# Mutations in an antibody Fv directed at the thioesterase THEM4

The starting design is an antibody Fv modelled against acyl-coenzyme A thioesterase THEM4 from candidate-phyla bacteria. All structures and binding effects described here are computed, not measured.

Target sequence, possibly a single domain: MCFCCGPRNPVGLKLTFETLPDGRMRTYWTPRPEHQGFKEIVHGGLVATLMDEVMIRLLHALGIRAVTAELSTRFLRPLRTGKRYRFESRLLEDKGRVVTAEAEGFDEESGERVARGSAKCVRVRGPSAS

Starting design: VH: EVQLQESGPSLVKPSQTLSLTCSVTGDPTSSGYWSWIRKFPGNKLEYMGYIESNGDTLYHPSLKSRISITRDTSKNQHYLQLSSVTTEDTATYYCANIGKGYWGEGTLVTVSA VL: DIVLTQSPATLSVTPGDSVSLSCRASQSVIVILHWYQQKSHESPRLLIKYARQLDSGIPSRFSGSGSGTDFTLSINSVETEDFGMYFCQQLKDAIHTFGGGTKLEIK

Predicted starting complex, target first:
Amino acid sequence: MCFCCGPRNPVGLKLTFETLPDGRMRTYWTPRPEHQGFKEIVHGGLVATLMDEVMIRLLHALGIRAVTAELSTRFLRPLRTGKRYRFESRLLEDKGRVVTAEAEGFDEESGERVARGSAKCVRVRGPSAS
Amino acid sequence: EVQLQESGPSLVKPSQTLSLTCSVTGDPTSSGYWSWIRKFPGNKLEYMGYIESNGDTLYHPSLKSRISITRDTSKNQHYLQLSSVTTEDTATYYCANIGKGYWGEGTLVTVSA
Amino acid sequence: DIVLTQSPATLSVTPGDSVSLSCRASQSVIVILHWYQQKSHESPRLLIKYARQLDSGIPSRFSGSGSGTDFTLSINSVETEDFGMYFCQQLKDAIHTFGGGTKLEIK
């Protein structure tokens, strides 16, 4: 029932993710009209959600259990509902407790970068173990 | 079962262009990087470059002036061209899909006058 | 280029021994490091991806560990089919490089 990727979440984005051999993660998103903040312009908070999700899903796919402690998103161009966007993330640093990643969003048709950002993620312990 | 097979000449003269074909058969779940790797005498592996499904390429800088990797999706084939070869290019050449862990059997190419 | 240094160059063991093979990177590759096996007259075979994830069909006696610059491939109780060459590969940098290999041979 995840908002971003859960196939059964009726209000979810239903994103699917691909881990590339070089350790990047990629997803595609075509925002629907209900995702707008201004008419035809995607809500900035949802863009930040895409950025966060593609970074945290990368960490988890690579076996790094972490949660986002700090998210930075820079909006370079407005995203439009109905257009297809590609979001990619990669690891930046692993300092033990803190792992950082970066992400970019692109208009898939024009190739133009529409967003960029980074996250500081903090490793979490698994269930209590000896 | 995905199978990759290299084909092309086993002997190439210096200064000529080495041309190899990678043919892919079987279940073609084809995401990832379609790569060319070579193994020199003495077991040294060199990653030559790749082509993605969208056509983007990346080449090893030392080869960038001499290498071309292309594809023909209708034939499910990828191609390596390496120009201006010397005896230093003698190696076993592999095609591979690194993301899926598939490698061809390799083909030995000898560069000799 | 990120240089991968594998050690030892050759490791001679008796079947049943447990062994560890080292791969050290000249700069951090985080966990973007893969391990391959290549036996005589065969193509390389992916064993471990992303430092520690067994590829499908790989026996559980193989395991990978490490992050950053220091990585280890471990084989618990070596079997006769395990002798051959082992390579690490990093894909963190755009120029994907391999280590020089470790030969695992019968004592």
């Amino acid at each position: 029932m995840c908002f971003c990727c859960g196939p059964r979440n009726p209000v979810g984005l239903k994103l699917t993710f691909e881990t590339l051999p070089d350790g990047r993660m990629r997803t595609y998103w075509t925002p629907r009209p209900e995702h707008q903040g201004f008419k035809e312009i995607v809500h900035g908070g949802l863009v930040a959600t895409l950025m966060d999700e593609v970074m945290i899903r990368l960490l988890h796919a690579l076996g790094i259990r972490a949660v986002t402690a700090e998210l930075s998103t820079r909006f370079l161009r407005p995203l439009r509902t109905g257009k297809r966007y590609r979001f990619e993330s990669r690891l930046l640093e692993d300092k033990g407790r803190v792992v950082t990643a970066e992400a970019e969003g692109f208009d898939e048709e024009s190739g133009e970068r529409v967003a960029r950002g980074s996250a500081k993620c903090v490793r979490v312990r698994g269930p209590s173990a000896s | 079962e995905v199978q990759l097979q290299e084909s092309g000449p086993s002997l190439v003269k210096p200064s000529q262009t080495l041309s190899l074909t990678c043919s892919v058969t079987g279940d073609p779940t084809s995401s990832g990087y379609w790569s060319w790797i070579r193994k020199f005498p003495g077991n040294k592996l060199e990653y030559m470059g790749y082509i993605e499904s969208n056509g983007d390429t990346l080449y090893h800088p030392s080869l960038k002036s001499r290498i071309s990797i292309t594809r023909d999706t209708s034939k499910n084939q990828h191609y390596l061209q390496l120009s201006s070869v010397t005896t230093e290019d003698t190696a076993t050449y592999y095609c591979a899909n690194i993301g899926k862990g598939y490698w061809g059997e390799g083909t030995l190419v000898t560069v000799s006058a | 280029d990120i240089v991968l240094t594998q050690s030892p160059a050759t490791l001679s063991v008796t079947p049943g021994d447990s062994v560890s093979l080292s791969c050290r990177a000249s700069q951090s590759v985080i966990v973007i490091l893969h391990w391959y096996q290549q036996k005589s007259h065969e193509s390389p075979r992916l064993l471990i991806k992303y430092a520690r994830q067994l590829d499908s069909g790989i026996p559980s006696r193989f395991s990978g560990s490490g992050s950053g610059t220091d990585f280890t491939l471990s084989i618990n109780s070596v079997e006769t089919e395990d002798f051959g060459m082992y390579f690490c590969q990093q894909l963190k940098d755009a120029i994907h490089t391999f280590g020089g290999g470790t030969k695992l041979e019968i004592k």

Residues are numbered sequentially along each chain, not by an antibody scheme. Binder residues are marked heavy or light.

The Fv sits over the target loop containing P21 and D22. Heavy Y33 and light L91 pack against both residues, light H34 and light Y50 form hydrogen bonds to the target backbone at P21 and L20, respectively, and heavy E52 makes salt bridges with target R24 and R26. Light V31, I32 and Y50 gather around the helical target residue L62, while light I30 lies on the target strand running from L91 to D94.

Each trial is made from, and compared with, the best design so far, called the template.

## Trial 1: light I30R

Light I30, in CDR-L1, rests on target L91, E93 and D94. Under I30R, predicted affinity moves sharply downward. The variant cannot be placed reliably on the target. Although the nearby acids might seem to invite arginine, the site probably depends more on compact nonpolar packing.

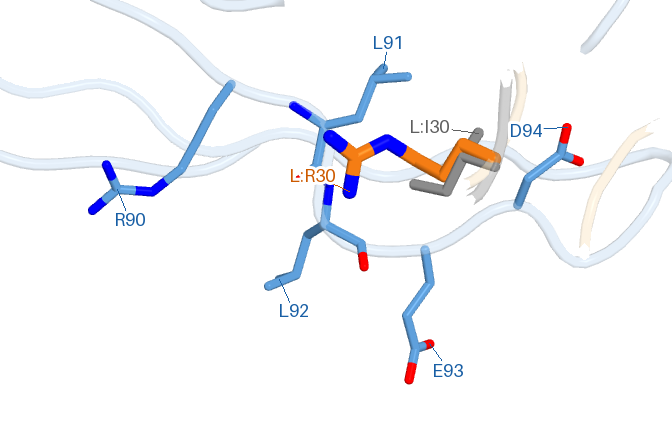
Light I30R beside target R90 to D94, with the old side chain in gray, the new one in orange and target residues in blue. Dashes in these pictures mark polar contacts in a single prediction; the text counts only contacts that most of the models share.

## Trial 2: light A94S

Light A94, in CDR-L3, has no stable contact with the target. When A94S is put into the binder, predicted affinity roughly holds. Serine finds no partner either, which likely explains why the added hydroxyl matters little. The mutation is not kept.

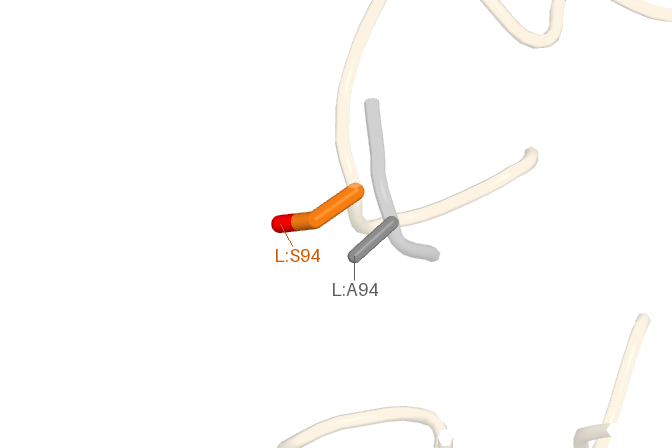
Light A94S, with no target residue near enough to be drawn.

## Trial 3: heavy Y33F + light V31I + light L91V

Heavy Y33, in CDR-H1, packs against target P21 and D22 and hydrogen-bonds to D22 and R24. Light V31 touches target L62, and light L91, in CDR-L3, meets target P21 and D22. Introduced together, the mutations leave predicted affinity about level, so the template stays.

Heavy F33 retains target P21 but lacks the hydroxyl for hydrogen bonding. Light I31 reaches target I64, and light V91 keeps only target D22. Gains and losses may cancel.

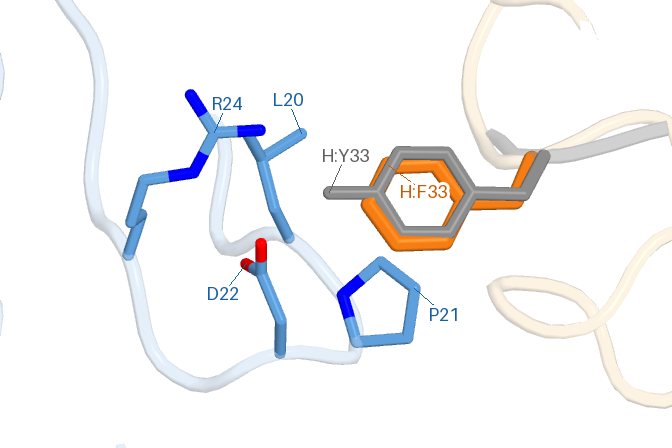
Heavy Y33F with target L20, P21, D22 and R24.

## Trial 4: heavy G32S + heavy E52T + heavy G99T + light L91M

Heavy G32 and G99 graze target E18 and P21, respectively. Heavy E52, in CDR-H2, pairs with target R24 and R26, and light L91 lies against target P21 and D22. Predicted binding after these mutations is much weaker.

Heavy S32 and T52 make no lasting contact. Heavy T99 meets target T19 and L20, light M91 touches target P21, and light H96 gains a hydrogen bond to that proline's backbone. The lost salt bridges plausibly outweigh these additions, though no mutation is isolated.

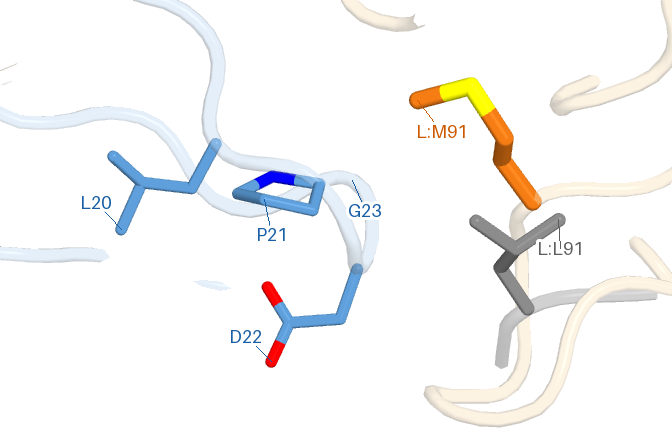
Light L91M with target L20, P21, D22 and G23.

## Trial 5: heavy Y33R + light V31T + light I32V

Heavy Y33 engages target P21, D22 and R24. Light V31 and I32 share target L62, and light I32 also touches target D22. Against the template, this variant loses heavily on predicted affinity. No dependable binding geometry emerges. Removing an aromatic ring while reducing the nonpolar surface of CDR-L1 may weaken both patches at once.

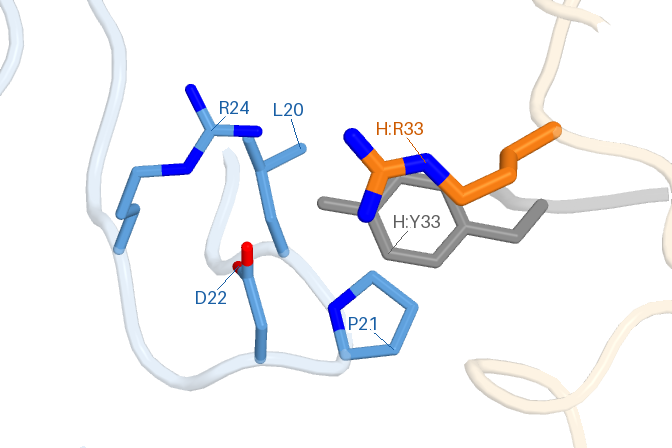
Heavy Y33R with target L20, P21, D22 and R24.

## Trial 6: light I32T

Light I32 spans target D22 and L62. Under I32T alone, computed affinity drops steeply, and the position of the Fv becomes uncertain. Threonine is branched like isoleucine but smaller and polar, which suggests that target L62 needs a substantial hydrophobic partner here.

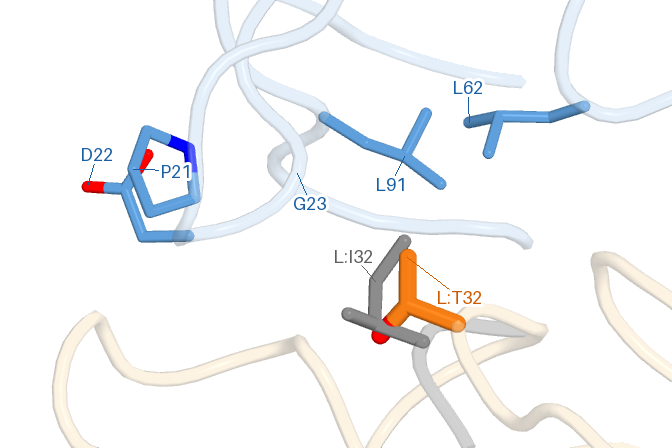
Light I32T with target P21, D22, G23, L62 and L91.

## Trial 7: heavy Y33L + heavy G99E + light L91F

All three positions face target P21: heavy Y33 and light L91 pack against it and its neighbor D22, while heavy G99 only brushes it. When these mutations are put into the binder, predicted affinity falls a long way. There is no reliable complex from which to read contacts. A new charge and a bulky ring may crowd the target loop, but their effects cannot be separated from losing the tyrosine.

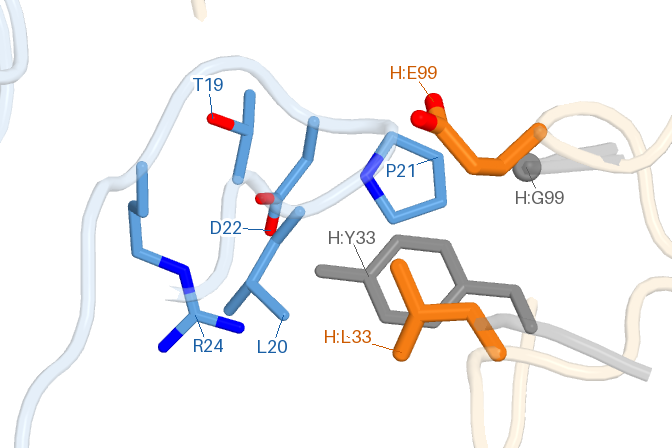
Heavy Y33L + heavy G99E with target T19 to D22 and R24.

## Trial 8: heavy Y33F + light V31I + light D93T

The template is still the starting design, where heavy Y33 contacts target P21, D22 and R24, light V31 touches target L62, and light D93, in CDR-L3, has no steady partner. Introduced into the binder, the combination improves predicted affinity and becomes the template.

Heavy F33 now lies on target E18, L20 and P21, light I31 reaches target I64, L91 and D94, and light T93 skims target D22. Light H96 gains a hydrogen bond to the target P21 backbone, although light L91 loses its packing and heavy E52 approaches the like-charged target E18.

Trial 3 shares the first two mutations, so the difference lies in adding light D93T, retaining light L91, or both. Removing an acid near target D22 may ease repulsion.

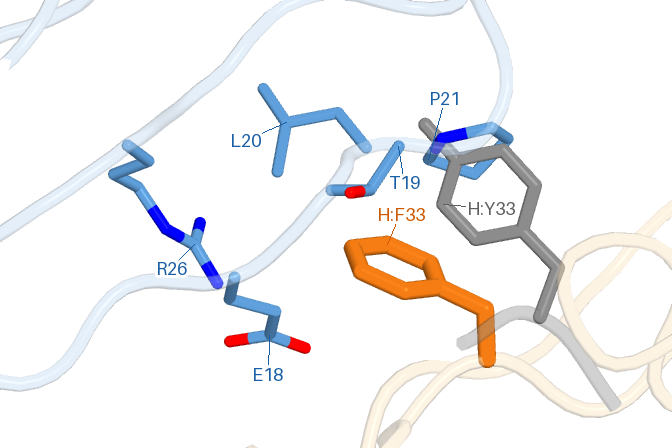
Heavy Y33F with target E18 to P21 and R26.

## Trial 9: light I31Y + light L91I + light A94F

Light I31 sits among target I64, L91 and D94. Light L91 lightly touches target P21 to G23, and light A94 grazes target D22. Binding after these mutations is predicted to be far weaker. The Fv has no well-defined placement, possibly because the two added aromatic rings are too large for the available space.

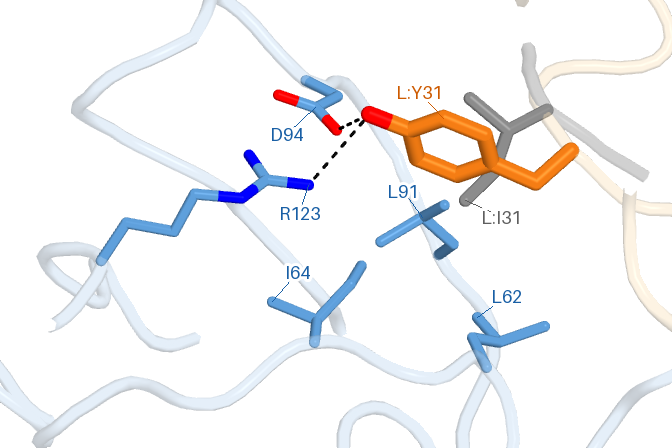
Light I31Y with target L62, I64, L91, D94 and R123.

## Trial 10: heavy F33H + light Y50M + light R52D + light K92Y

Heavy F33 covers target E18, L20 and P21. In CDR-L2, light Y50 rests on target A61 and L62, and light R52 lies near the like-charged target R123. Light K92 just reaches target D22. Against the template, the variant loses by a wide margin on predicted affinity.

Its contacts cannot be assigned with confidence. Any benefit of reversing the charge near target R123 is probably overwhelmed by the other changes, which replace two well-packed rings.

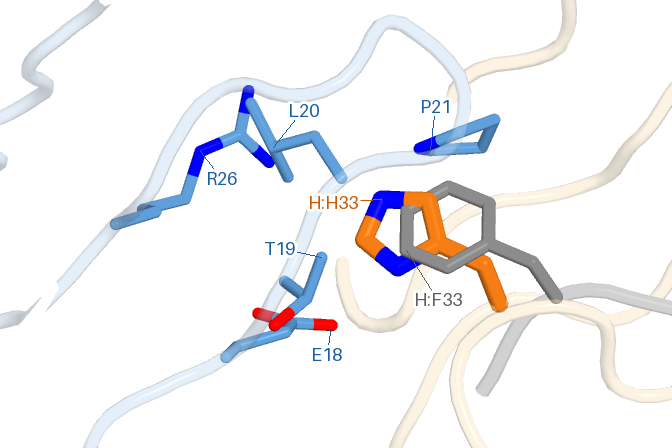
Heavy F33H with target E18 to P21 and R26.

## Trial 11: heavy Y50F + light I30E + light Y50H

Heavy Y50 packs against target P21, light I30 against target L91, L92 and E93, and light Y50 against target A61 and L62. Under these mutations, modelled affinity moves far downward, and no trustworthy arrangement results. Glutamate would bring negative charge toward target E93 and D94. That reading fits the cost of a charged residue in trial 1, but either tyrosine mutation may contribute.

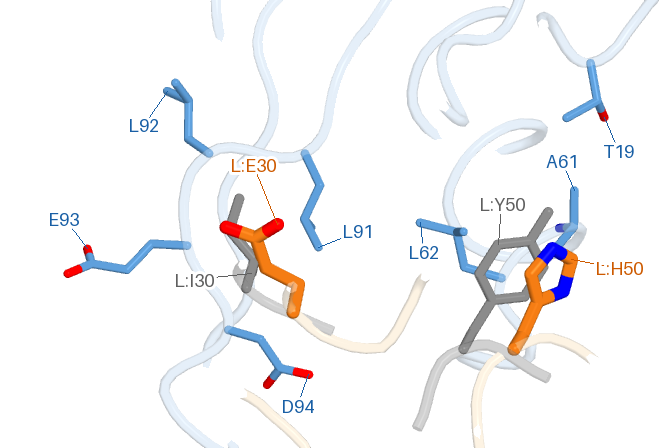
Light I30E + light Y50H with target T19, A61, L62 and L91 to D94.

## Trial 12: light L91V

Light L91 makes only glancing contact with target P21, D22 and G23. When L91V is put into the binder alone, predicted affinity falls. Valine grazes the same residues, so the contacts do not explain the loss. The result does suggest that this mutation may have masked a gain in trial 3.

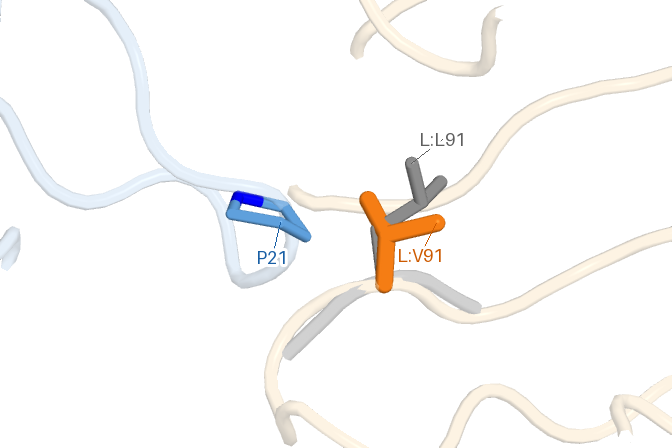
Light L91V with target P21.

## Trial 13: heavy F33V + heavy Y50V + light R52H + light K92N

Heavy F33 and Y50 both press on target P21, with the phenylalanine also covering target E18 and L20. Light R52 is near target R123, and light K92 brushes target D22. Introduced together, the mutations severely compromise predicted affinity.

Heavy V33 keeps only target P21, heavy V50 and light H52 have no stable partners, and light N92 skims target D22 and R90. Light I31 also loses target I64. Stripping the aromatic rings from around the proline is a likely cause, though it is not tested separately.

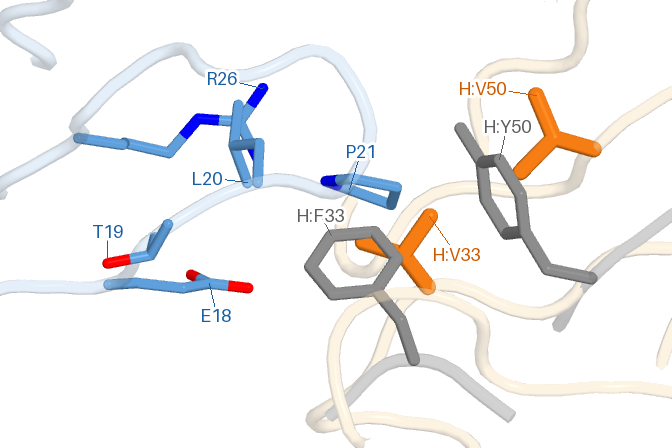
Heavy F33V + heavy Y50V with target E18 to P21 and R26.

## Trial 14: heavy G99V

Heavy G99, in CDR-H3, makes no persistent contact in the template. Predicted binding after G99V is stronger, and the mutation is carried forward.

Valine packs against target T19 and P21, apparently filling space that glycine leaves empty. The similarly shaped threonine also reaches target T19 in trial 4, where its polarity or the accompanying mutations may account for the opposite result. Glutamate, in trial 7, is charged and likewise not tested alone.

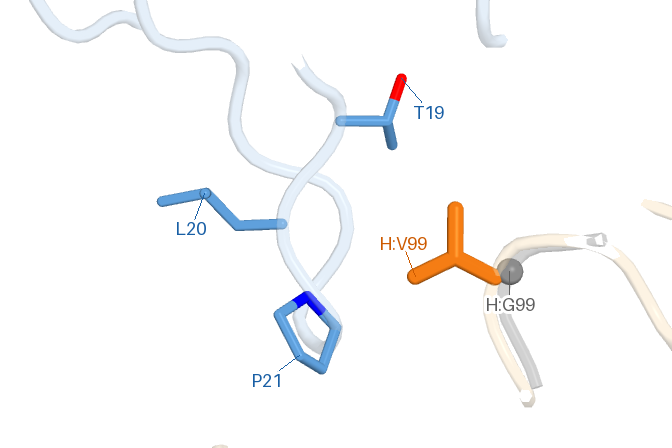
Heavy G99V with target T19, L20 and P21.

## Trial 15: light H96I

Light H96, in CDR-L3, both packs against target P21 and hydrogen-bonds to its backbone. Against the template, the H96I variant loses on predicted affinity. Isoleucine still touches the proline, and light L91 regains packing there, but the hydrogen bond is gone. Extra nonpolar contact seems not to compensate for taking a polar partner from the backbone.

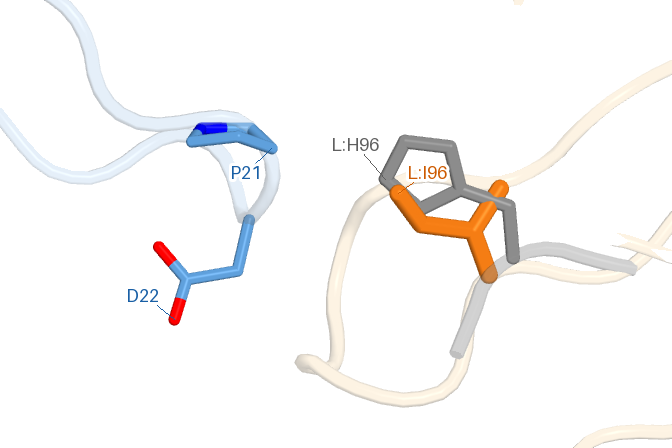
Light H96I with target P21 and D22.

## Trial 16: heavy T29I + light I32L + light D55Q + light L91V

Heavy T29, in CDR-H1, and light D55, in CDR-L2, have no steady target contact. Light I32 lies against target L62, and light L91 grazes target P21 to G23. Under this combination, predicted affinity moves upward, and all four mutations enter the template.

Light L32 still meets target L62, light V91 remains marginal, and heavy I29 and light Q55 find no partners, so the contacts offer no clear explanation. Leucine may fit better, or losing an acid may suit this acidic part of the target. Light L91V, unfavorable alone in trial 12, may simply be carried along.

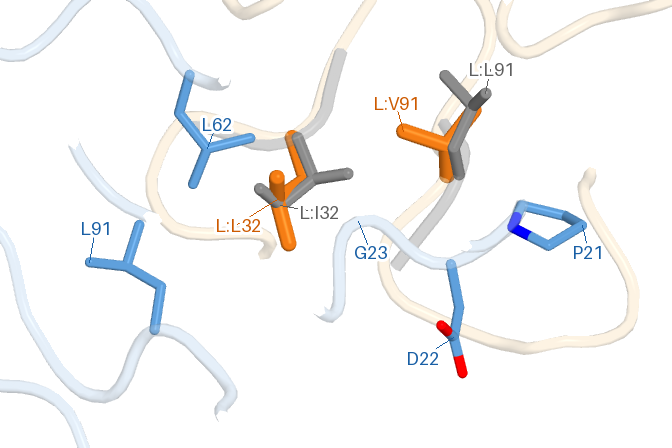
Light I32L + light L91V with target P21, D22, G23, L62 and L91.

## Trial 17: light I30P

Light I30 lies along target L91, L92, E93 and D94. When I30P is put into the binder, expected affinity falls, and the template is unchanged. Proline retains only target L91. Its ring probably reaches less far along the strand and may also constrain CDR-L1.

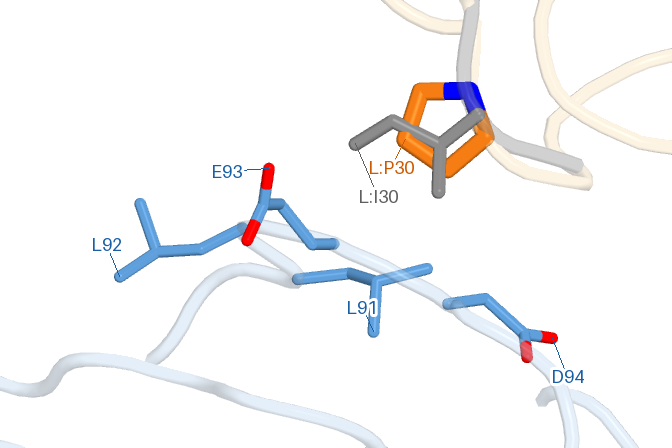
Light I30P with target L91 to D94.

## The final design and what the predictions favor

The best design comes from trial 16 and carries heavy T29I + Y33F + G99V and light V31I + I32L + D55Q + L91V + D93T. It is predicted to bind far better than the start, and its interface is modelled with confidence.

Final design: VH: EVQLQESGPSLVKPSQTLSLTCSVTGDPISSGFWSWIRKFPGNKLEYMGYIESNGDTLYHPSLKSRISITRDTSKNQHYLQLSSVTTEDTATYYCANIVKGYWGEGTLVTVSA VL: DIVLTQSPATLSVTPGDSVSLSCRASQSVIILLHWYQQKSHESPRLLIKYARQLQSGIPSRFSGSGSGTDFTLSINSVETEDFGMYFCQQVKTAIHTFGGGTKLEIK

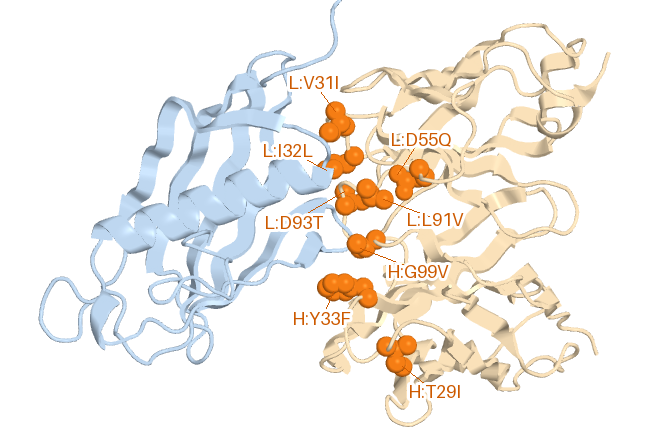
The final complex, with the target in pale blue, the binder in pale orange and side chains that differ from the start as orange spheres.

The predictions favor enclosing target P21 with aromatic rings at heavy 33 and 50, a small nonpolar side chain such as valine at heavy 99, and a backbone hydrogen bond from light H96. Single mutations support the last two preferences, whereas the case for the rings rests on combinations. Heavy E52 keeps a salt bridge to target R26 and appears worth retaining despite the nearby target E18.

Across target L62, I64 and the L91 to D94 strand, the predictions favor branched hydrophobic residues: isoleucine at light 30 and 31, and leucine or isoleucine at light 32, with light Y50 alongside. They disfavor charge or proline at light 30, a small polar residue at light 32, and loss of the hydrogen bond at light 96. Combinations that add bulky rings at light 31, 91 or 94 also fare poorly, as do those that remove the like charge at light 52 while giving up aromatic packing.